The surface this antibody covers on the thioredoxin domain of MauD, a methylamine utilization protein from Methylorubrum extorquens, takes in one side of a helix, several strands and the loops beside them. It mixes hydrophobic, polar and charged side chains.

Target sequence: PDVGDAAPTFDLPDHSGAMVRIGGPSALKRPTLLMFTAPTCPVCDKLFPLIKSIARAEKFSVVMISDGQPDEHQRFLAKHELGDIRYVVSAEVGMAFQVGKIPYGVLLDPEGVIRAKGLTNTREHLESLLEADKS

Starting antibody Fv: VH: QVQLVQSGAEVKKPGASVKVSCKASGYTSNYFVIHWVRQAPGQGLEWMGRINTKLNLTKYAPRLQDRVTMTRDTSTSTVYMELSSLRSEDTAVYYCARYEPKGLDYWGQGTTVTVSS VL: DVVMTQSPLSLPVTLGQPASISCKSSQSLLNDDGNYLLNWFQQRPGQSPRRLIYWASKQDSGVPDRFSGSGSGTDFTLKISRVEAEDVGVYYCMQNRASTPTFGQGTRLEIK

In silico complex, binder last:
């Protein structure tokens, strides 16, 4: 899907077993950042605290969509407190969004429409992606 | 139907360790999130931690994280909770429970662990 | 940790009469999907706990209709419309919104 399209929708469990809805209208009428990552990616590791900080300050939802081995996820989650961020392990979601490289961000508006997408290799890339929410 | 069957009662001395098993049956091919909850005599419920058996991911209560370990054996559909450096206040009934995202909740029968000198 | 405070801690009720149990959390239990992550459990004497209510108001499978949950934000209530003898036991609320789930202290329900 492209910018301006409705995002694909998913209902699947997060790492704790709690259900997460990806796509569709936001129940809290907030933008949502989908971050496609891997637990061993150094850039993803460095970006995580920034994502957490910005999401809290600007009041948008974050769903991390990760793939990797169980011990890799355990180490990432031992290092990082998720707070309100949801952590989903799924390759299927990444394929539906046609994600080829990570870290990759998809910004959804409150109705589940894609506002921006792209690689987020740097702080500046991430900030640029998030500026799309600020019409 | 789904049952969670726990290992039998244990009597331990302070400083020892205990390892309680929880075997899932009736639905054993599915990986689940298993929670461990304990209850001291006459007291309320205390969450100890959980293990996502599909992803082998654990989270422990901060008060216990230095002493508790949860593991799985997928070949036998069994999870284990090990508590080390036991104290008298660890005397409790230990429950495993399966939390389903869509509403069903299954609890093991409980395992009494008594820690006494 | 999110503190869960139940009241009353002891609840004697006349058979056939309604009962109401309060649970208050130290922070909002609303998640990004619009659900309040608050559960109610019943523990009958000598038995394992049993979930009655999830997401604050959704009745678990096989739970009698006389049990209902309500509330939002930080204030939640479990109601039993007509208490029966089999309802004797301890009732716990639990939040699963924060990374560490926590239980209320429990409310012991007895028949007068």
């Amino acid at each position: 899907p492209d910018v301006g399209d409705a995002a694909p929708t998913f209902d699947l469990p997060d790492h704790s077993g709690a259900m997460v809805r990806i796509g569709g209208p936001s129940a809290l009428k907030r933008p949502t950042l989908l971050m496609f990552t891997a637990p061993t990616c150094p850039v993803c590791d460095k970006l995580f605290p920034l994502i957490k900080s910005i999401a809290r300050a600007e009041k948008f939802s974050v769903v991390m969509i990760s793939d990797g081995q169980p011990d890799e996820h355990q180490r990432f989650l031992a290092k990082h407190e998720l707070g309100d961020i949801r952590y989903v392990v799924s390759a299927e979601v990444g394929m539906a969004f046609q994600v080829g490289k990570i870290p990759y961000g998809v910004l959804l508006d409150p109705e589940g429409v894609i506002r921006a997408k792209g690689l987020t290799n740097t702080r500046e890339h991430l900030e640029s992606l998030l500026e799309a929410d600020k019409s | 139907q789904v049952q969670l069957v726990q290992s039998g009662a244990e009597v331990k001395k302070p400083g020892a360790s205990v390892k309680v098993s929880c075997k899932a049956s009736g639905y054993t091919s599915n990986y689940f999130v298993i929670h461990w909850v304990r209850q001291a005599p006459g007291q309320g419920l205390e969450w100890m931690g959980r293990i996502n058996t599909k992803l082998n991911l654990t989270k422990y209560a901060p008060r216990l994280q230095d002493r508790v370990t949860m593991t799985r054996d997928t070949s036998t559909s069994t999870v284990y909770m090990e508590l080390s450096s036991l104290r008298s206040e660890d005397t409790a009934v230990y429950y495993c429970a399966r939390y389903e995202p869509k509403g069903l909740d299954y609890w093991g029968q409980g395992t009494t662990v008594t820690v006494s000198s | 940790d999110v503190v869960m405070t139940q009241s009353p801690l002891s609840l004697p009720v006349t058979l056939g009469q309604p009962a109401s149990i309060s649970c208050k959390s130290s922070q909002s239990l609303l998640n990004d999907d619009g659900n309040y992550l608050l559960n109610w459990f019943q523990q009958r004497p000598g038995q394992s706990p049993r979930r009655l209510i999830y997401w604050a108001s959704k009745q678990d499978s096989g739970v009698p209709d006389r049990f209902s949950g309500s509330g939002s934000g930080t204030d939640f209530t479990l109601k039993i419309s007509r208490v029966e003898a089999e309802d004797v036991g301890v009732y716990y609320c639990m939040q699963n919104r924060a990374s560490t789930p926590t239980f209320g202290q429990g409310t012991r329900l007895e028949i007068k």

Every structure and binding outcome here comes from computation, not measurement. Residues are numbered sequentially along each chain, without an antibody numbering scheme. Each variant is built on the running best, initially the starting design, and compared with it.

## Heavy-chain N56T + T58I

How does heavy-chain N56T + T58I alter the way the binder recognises the target?

Result: Predicted recognition worsens sharply. In CDR-H2, N56 only grazes target P70 and Q74, while T58 hydrogen-bonds to Q74 on the helix. Isoleucine has no hydroxyl to offer, a plausible cause, but the variant has no reliable pose and either replacement could contribute.

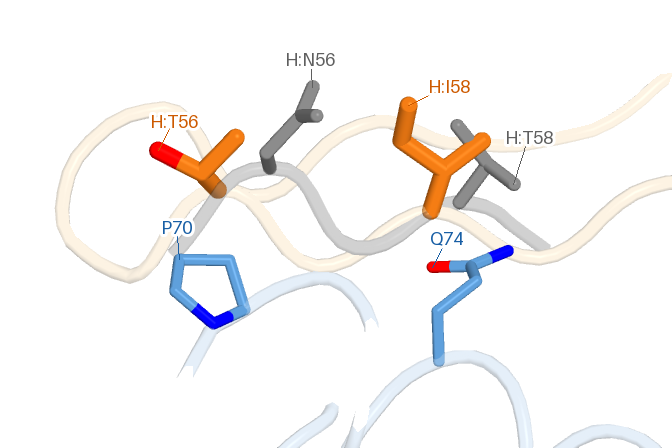
Heavy-chain N56T + T58I beside target P70 and Q74, with old side chains gray, new ones orange and target residues blue. In every panel, a dashed line is a polar contact in that particular model; the text counts only contacts that most of the models share.

## Heavy-chain Y31R + L57V

Does heavy-chain Y31R + L57V improve binding, or is it a liability?

Result: It improves predicted binding and becomes the running best. Neither tyrosine nor arginine at CDR-H1 position 31 holds a steady contact. In CDR-H2, L57 rests against target H15, Q74 and L77, whereas the shorter valine meets H73 and Q74.

Elsewhere, heavy-chain F32 picks up target P13, heavy-chain Y99 picks up target G17 and A18, and light-chain D32 loses its salt bridge to target R30. This comparison alone cannot assign the credit.

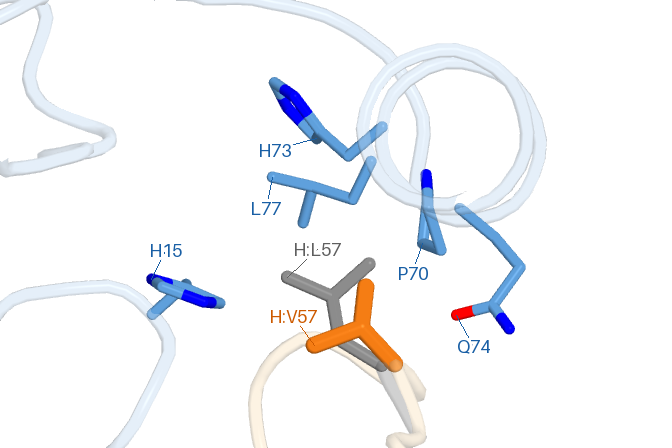
Heavy-chain L57V with target H15, H73, Q74 and L77.

## Heavy-chain V33H + light-chain G34M

Does heavy-chain V33H + light-chain G34M leave binding unchanged?

Result: No, predicted binding falls steeply. V33 in CDR-H1 brushes target S16 and G17, and G34 in CDR-L1 has no lasting contact. Both replacements add bulk and may crowd the interface, though no trustworthy pose emerges to check this.

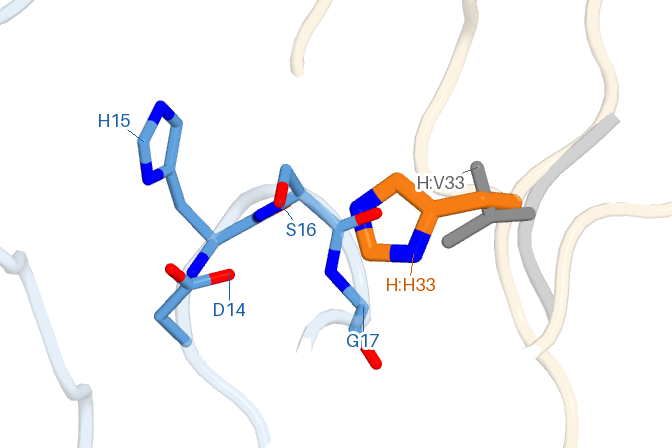
Heavy-chain V33H, laid onto the earlier pose, near target D14 through G17.

## Heavy-chain V57L

If you tried heavy-chain V57L, what would you anticipate for binding?

Result: A predicted improvement, and a new running best. Leucine keeps valine's contacts with target H73 and Q74 and adds P70, although heavy-chain L55 lets go of target H15. The longer side chain probably covers the helix better. This design differs from the start only by heavy-chain Y31R, so that replacement helps too, for reasons its contacts don't reveal.

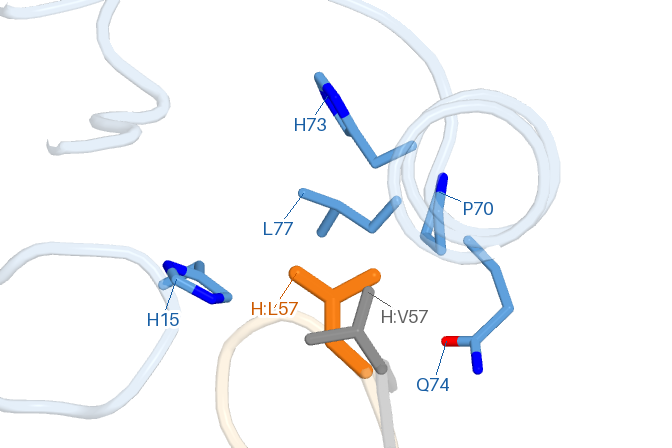
Heavy-chain V57L with target P70, H73, Q74 and L77.

## Heavy-chain P101Y

How does heavy-chain P101Y affect recognition of the target?

Result: Modelled recognition worsens. Both residues at this CDR-H3 position lie against target M19. Heavy-chain R50 gains a hydrogen bond to target H15, while heavy-chain F32 loses target P13. That trade doesn't clearly explain the decline; proline's rigidity may help shape the loop.

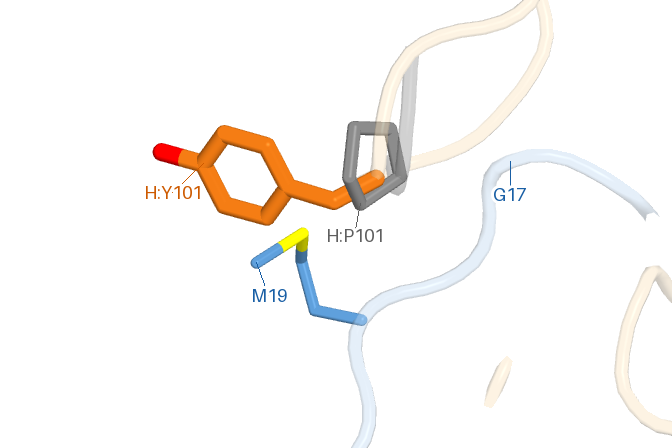
Heavy-chain P101Y beside target G17 and M19.

## Heavy-chain Y99K + light-chain N31Q

Is heavy-chain Y99K + light-chain N31Q an asset for binding, or a liability?

Result: It's a major predicted liability. Y99 in CDR-H3 sits against target G17 and A18, and N31 in CDR-L1 skims target L28. The variant finds no convincing pose. Lysine's charge may suit that small, uncharged patch poorly, but its effect can't be separated from glutamine's.

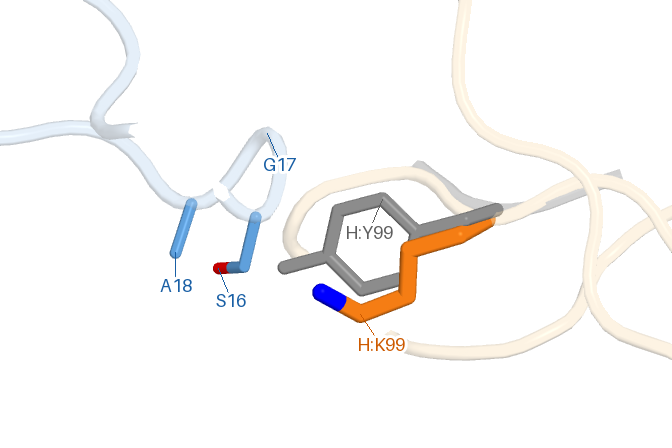
Heavy-chain Y99K, laid onto the earlier pose, near target S16, G17 and A18.

## Heavy-chain R50L + L57D

Does binding stay the same with heavy-chain R50L + L57D?

Result: No, computed binding drops a long way. In CDR-H2, R50 leans on target S16, and L57 on target P70, H73 and Q74. The pair makes a charged position greasy and a greasy one charged. Either could be a mismatch, and there is no dependable pose to inspect.

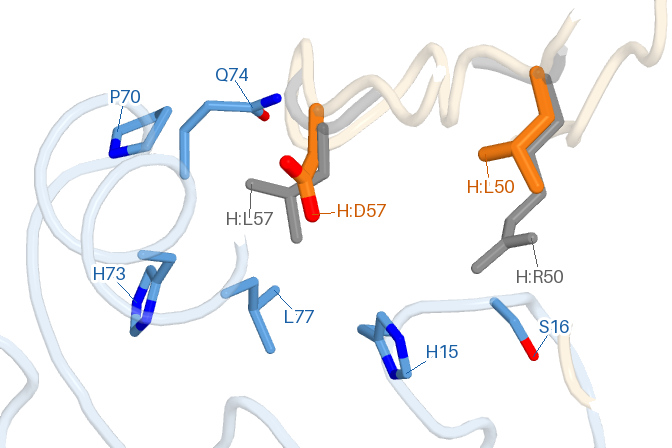
Heavy-chain R50L + L57D, laid onto the earlier pose, near target S16, P70, H73 and Q74.

## Light-chain D32R + D33S

What would you expect from light-chain D32R + D33S?

Result: A large decline in predicted binding. In the running best, these CDR-L1 aspartates form salt bridges, D32 with target R86 and D33 with target R21. The variant cannot be placed with confidence. Removing both negative charges and adding a positive one likely turns attraction into repulsion.

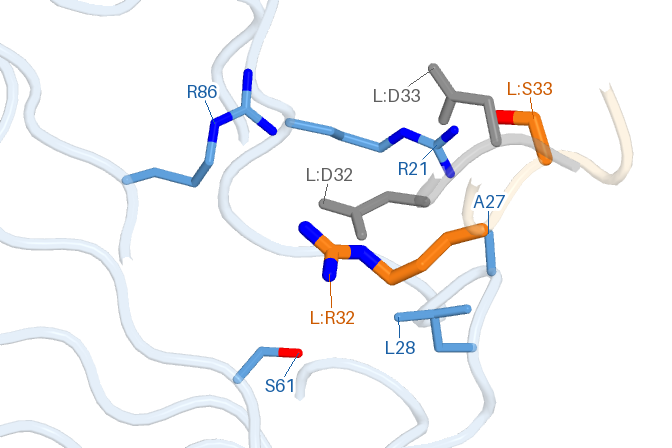
Light-chain D32R + D33S, laid onto the earlier pose, near target R21, S61 and R86.

## Heavy-chain L57V + light-chain N31D

How does heavy-chain L57V + light-chain N31D change recognition?

Result: Predicted recognition is much worse. Valine keeps target Q74 but trades P70 and H73 for L77. Light-chain position 31 stays marginal, now brushing target A27 as well as L28.

Heavy-chain T58 loses its hydrogen bonds to target Q74, and light-chain D32 swaps its salt bridge with target R86 for hydrogen bonds to S26 and A27. Valine alone is a smaller step down, so N31D probably adds to the damage.

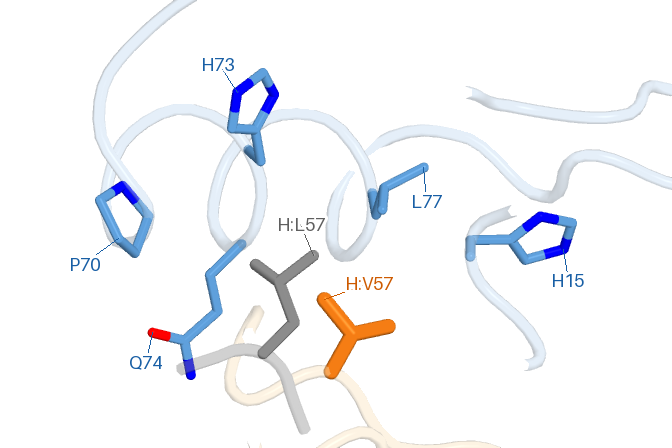
Heavy-chain L57V beside target P70, H73, Q74 and L77.

## Heavy-chain F32Y

Does heavy-chain F32Y help binding or hurt it?

Result: Neither; it's predicted to be about neutral, and the running best keeps phenylalanine. F32 in CDR-H1 touches target P13, while tyrosine, with its extra hydroxyl, finds no steady partner. That contact therefore seems dispensable.

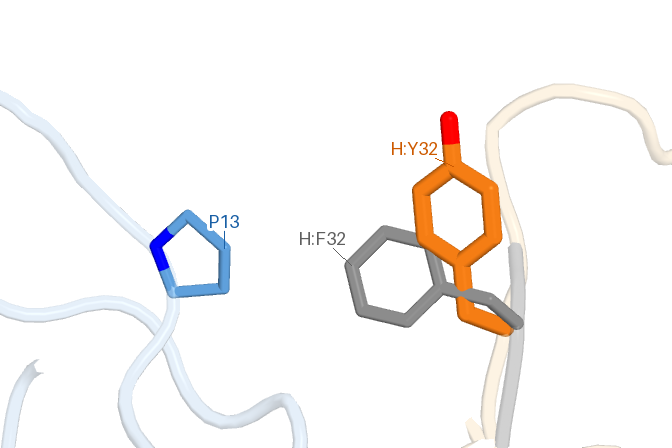
Heavy-chain F32Y next to target P13.

## Heavy-chain Y99G

Does heavy-chain Y99G leave binding where it is?

Result: No, modelled binding goes down sharply. Tyrosine's packing against target G17 and A18 disappears, and glycine supplies nothing in its place. Removing the side chain may leave a gap or make CDR-H3 too flexible.

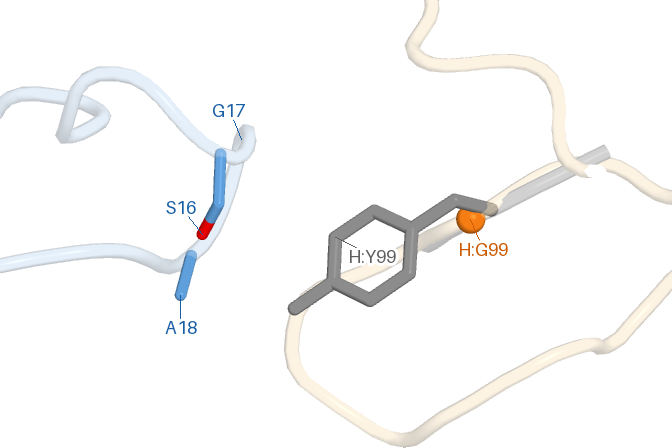
Heavy-chain Y99G with target S16, G17 and A18.

## Heavy-chain N52D

If you made heavy-chain N52D, what outcome would you anticipate?

Result: A steep predicted decline. N52 in CDR-H2 hydrogen-bonds to the backbone of target H15, and with aspartate no credible pose appears. The two side chains are nearly the same shape, but aspartate is charged and cannot donate a hydrogen bond, which suggests the amide matters.

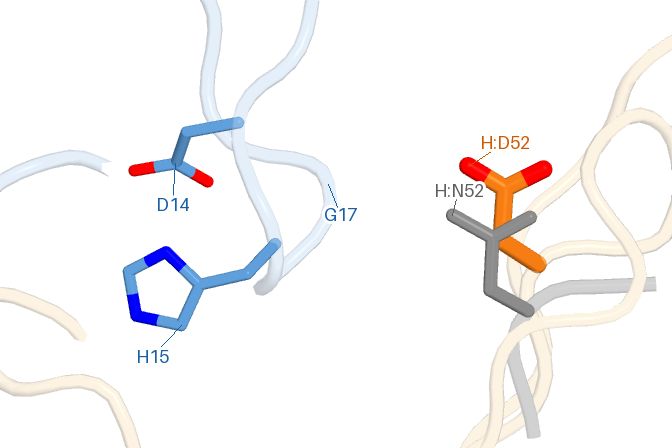
Heavy-chain N52D near target D14, H15 and G17.

## Heavy-chain L57V + Y99M

What does heavy-chain L57V + Y99M do to recognition?

Result: Predicted recognition improves, and both replacements enter the running best. Valine holds target H73 and Q74 and exchanges P70 for L77. Methionine gives up tyrosine's contacts with target G17 and A18 and makes no steady ones itself. Heavy-chain V33 and L55 now meet target S16 and H15 respectively, heavy-chain F32 leaves target P13, and light-chain D32 moves its salt bridge from target R86 to R30.

Valine alone fares worse than leucine in this background, so the gain points to Y99M. Its flexible, nonpolar bulk may let neighbouring loops settle in a way that glycine or lysine would not.

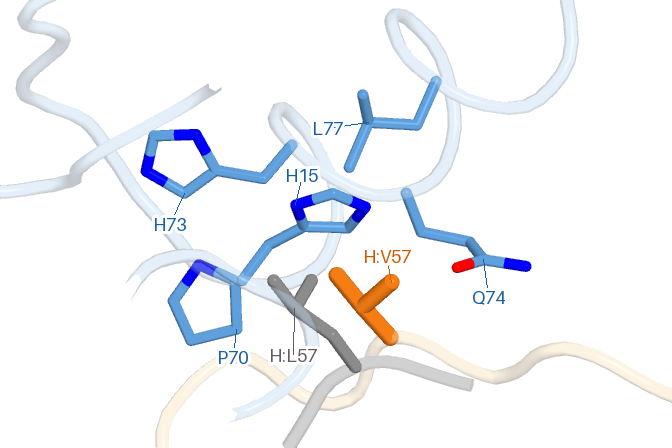
Heavy-chain L57V among target P70, H73, Q74 and L77.

## Heavy-chain R31D + light-chain D33N

Does heavy-chain R31D + light-chain D33N improve binding, or is it a liability?

Result: It's a serious liability in the prediction. Heavy-chain position 31 loses its glancing contacts with target P13 and M19. Light-chain N33 still engages target R21 and adds M19 and V20, but a neutral amide cannot keep the salt bridge to R86. Heavy-chain V57 also loses target H73 and Q74. New contacts, including a salt bridge from heavy-chain K59 to target E81, apparently don't compensate. Either charge change could be responsible.

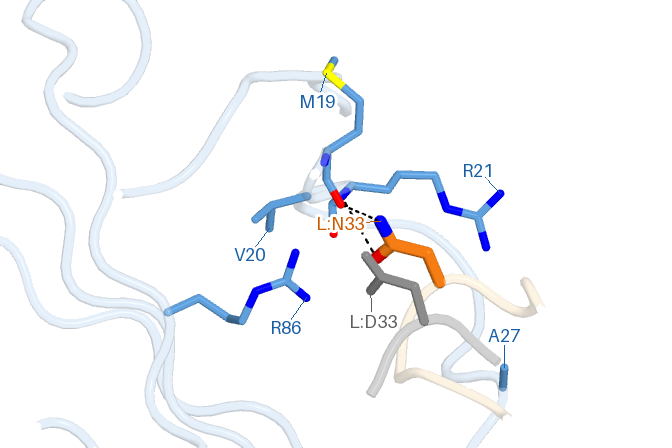
Light-chain D33N with target M19, V20, R21 and R86.

## Heavy-chain T58S + E100S

Is binding unchanged by heavy-chain T58S + E100S?

Result: No, predicted binding is far weaker. T58 hydrogen-bonds to target Q74 through both backbone and side chain, and serine keeps neither bond despite its hydroxyl. CDR-H3 position 100 grazes target G17 before and after. The binder shifts, and light-chain D32 loses target R30 and S61. Threonine's methyl group may help orient it, though E100S could share the blame.

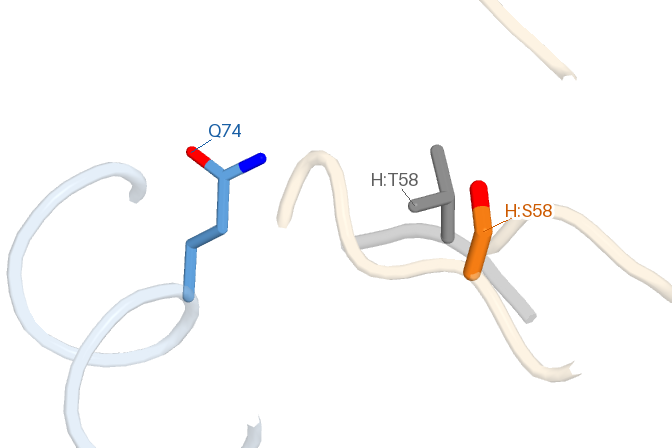
Heavy-chain T58S beside target Q74.

## Heavy-chain T58A + light-chain G34S

What would you anticipate from heavy-chain T58A + light-chain G34S?

Result: A large drop in computed binding. Alanine loses threonine's hydrogen bonds to target Q74, while light-chain position 34 skims target A27 either way. Heavy-chain L55 replaces V57 against target H73, and light-chain D32 trades target R30 and S61 for S26. The missing Q74 bonds are a likely cause, but G34S might also reshape CDR-L1.

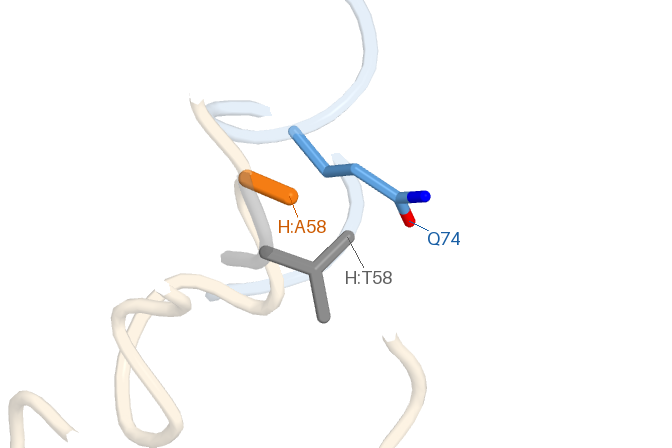
Heavy-chain T58A beside target Q74.

## What the target wants

The best design overall carries heavy-chain Y31R + L57V + Y99M and is predicted to bind far better than the start.

Final sequence: VH: QVQLVQSGAEVKKPGASVKVSCKASGYTSNRFVIHWVRQAPGQGLEWMGRINTKLNVTKYAPRLQDRVTMTRDTSTSTVYMELSSLRSEDTAVYYCARMEPKGLDYWGQGTTVTVSS VL: DVVMTQSPLSLPVTLGQPASISCKSSQSLLNDDGNYLLNWFQQRPGQSPRRLIYWASKQDSGVPDRFSGSGSGTDFTLKISRVEAEDVGVYYCMQNRASTPTFGQGTRLEIK

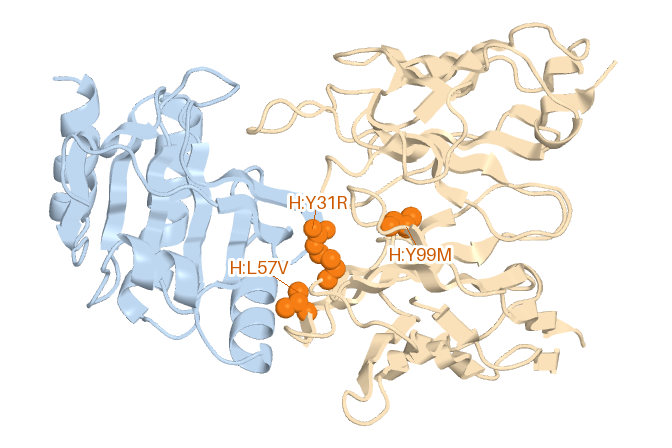
The final complex, with the target pale blue, the binder pale orange and side chains that differ from the start as orange spheres.

The predictions favor a CDR-H2 that spans the target's helix and its H15 loop. That means an amide at heavy-chain N52 for the target H15 backbone, and heavy-chain T58 for target Q74. Every variant replacing that threonine does much worse, though always alongside a second replacement. Heavy-chain position 57 suits an aliphatic side chain, with leucine ahead of valine in the direct comparison and untested alongside M99. Heavy-chain V33, R50 and L55 complete the packing around target H15 through G17.

On the light-chain side, they favor complementary charge: aspartates at positions 32 and 33 facing target R21, R30 and R86. Light-chain R97, never varied, pairs with target D84.

Residues with little direct contact matter too. The predictions prefer arginine at heavy-chain 31, methionine over tyrosine at 99, and proline over tyrosine at 101. They argue against heavy-chain G99 and D52 and, less certainly because the replacements come in pairs, against removing the CDR-L1 acids, adding another at light-chain 31, charging heavy-chain 57, or enlarging heavy-chain V33 and light-chain G34.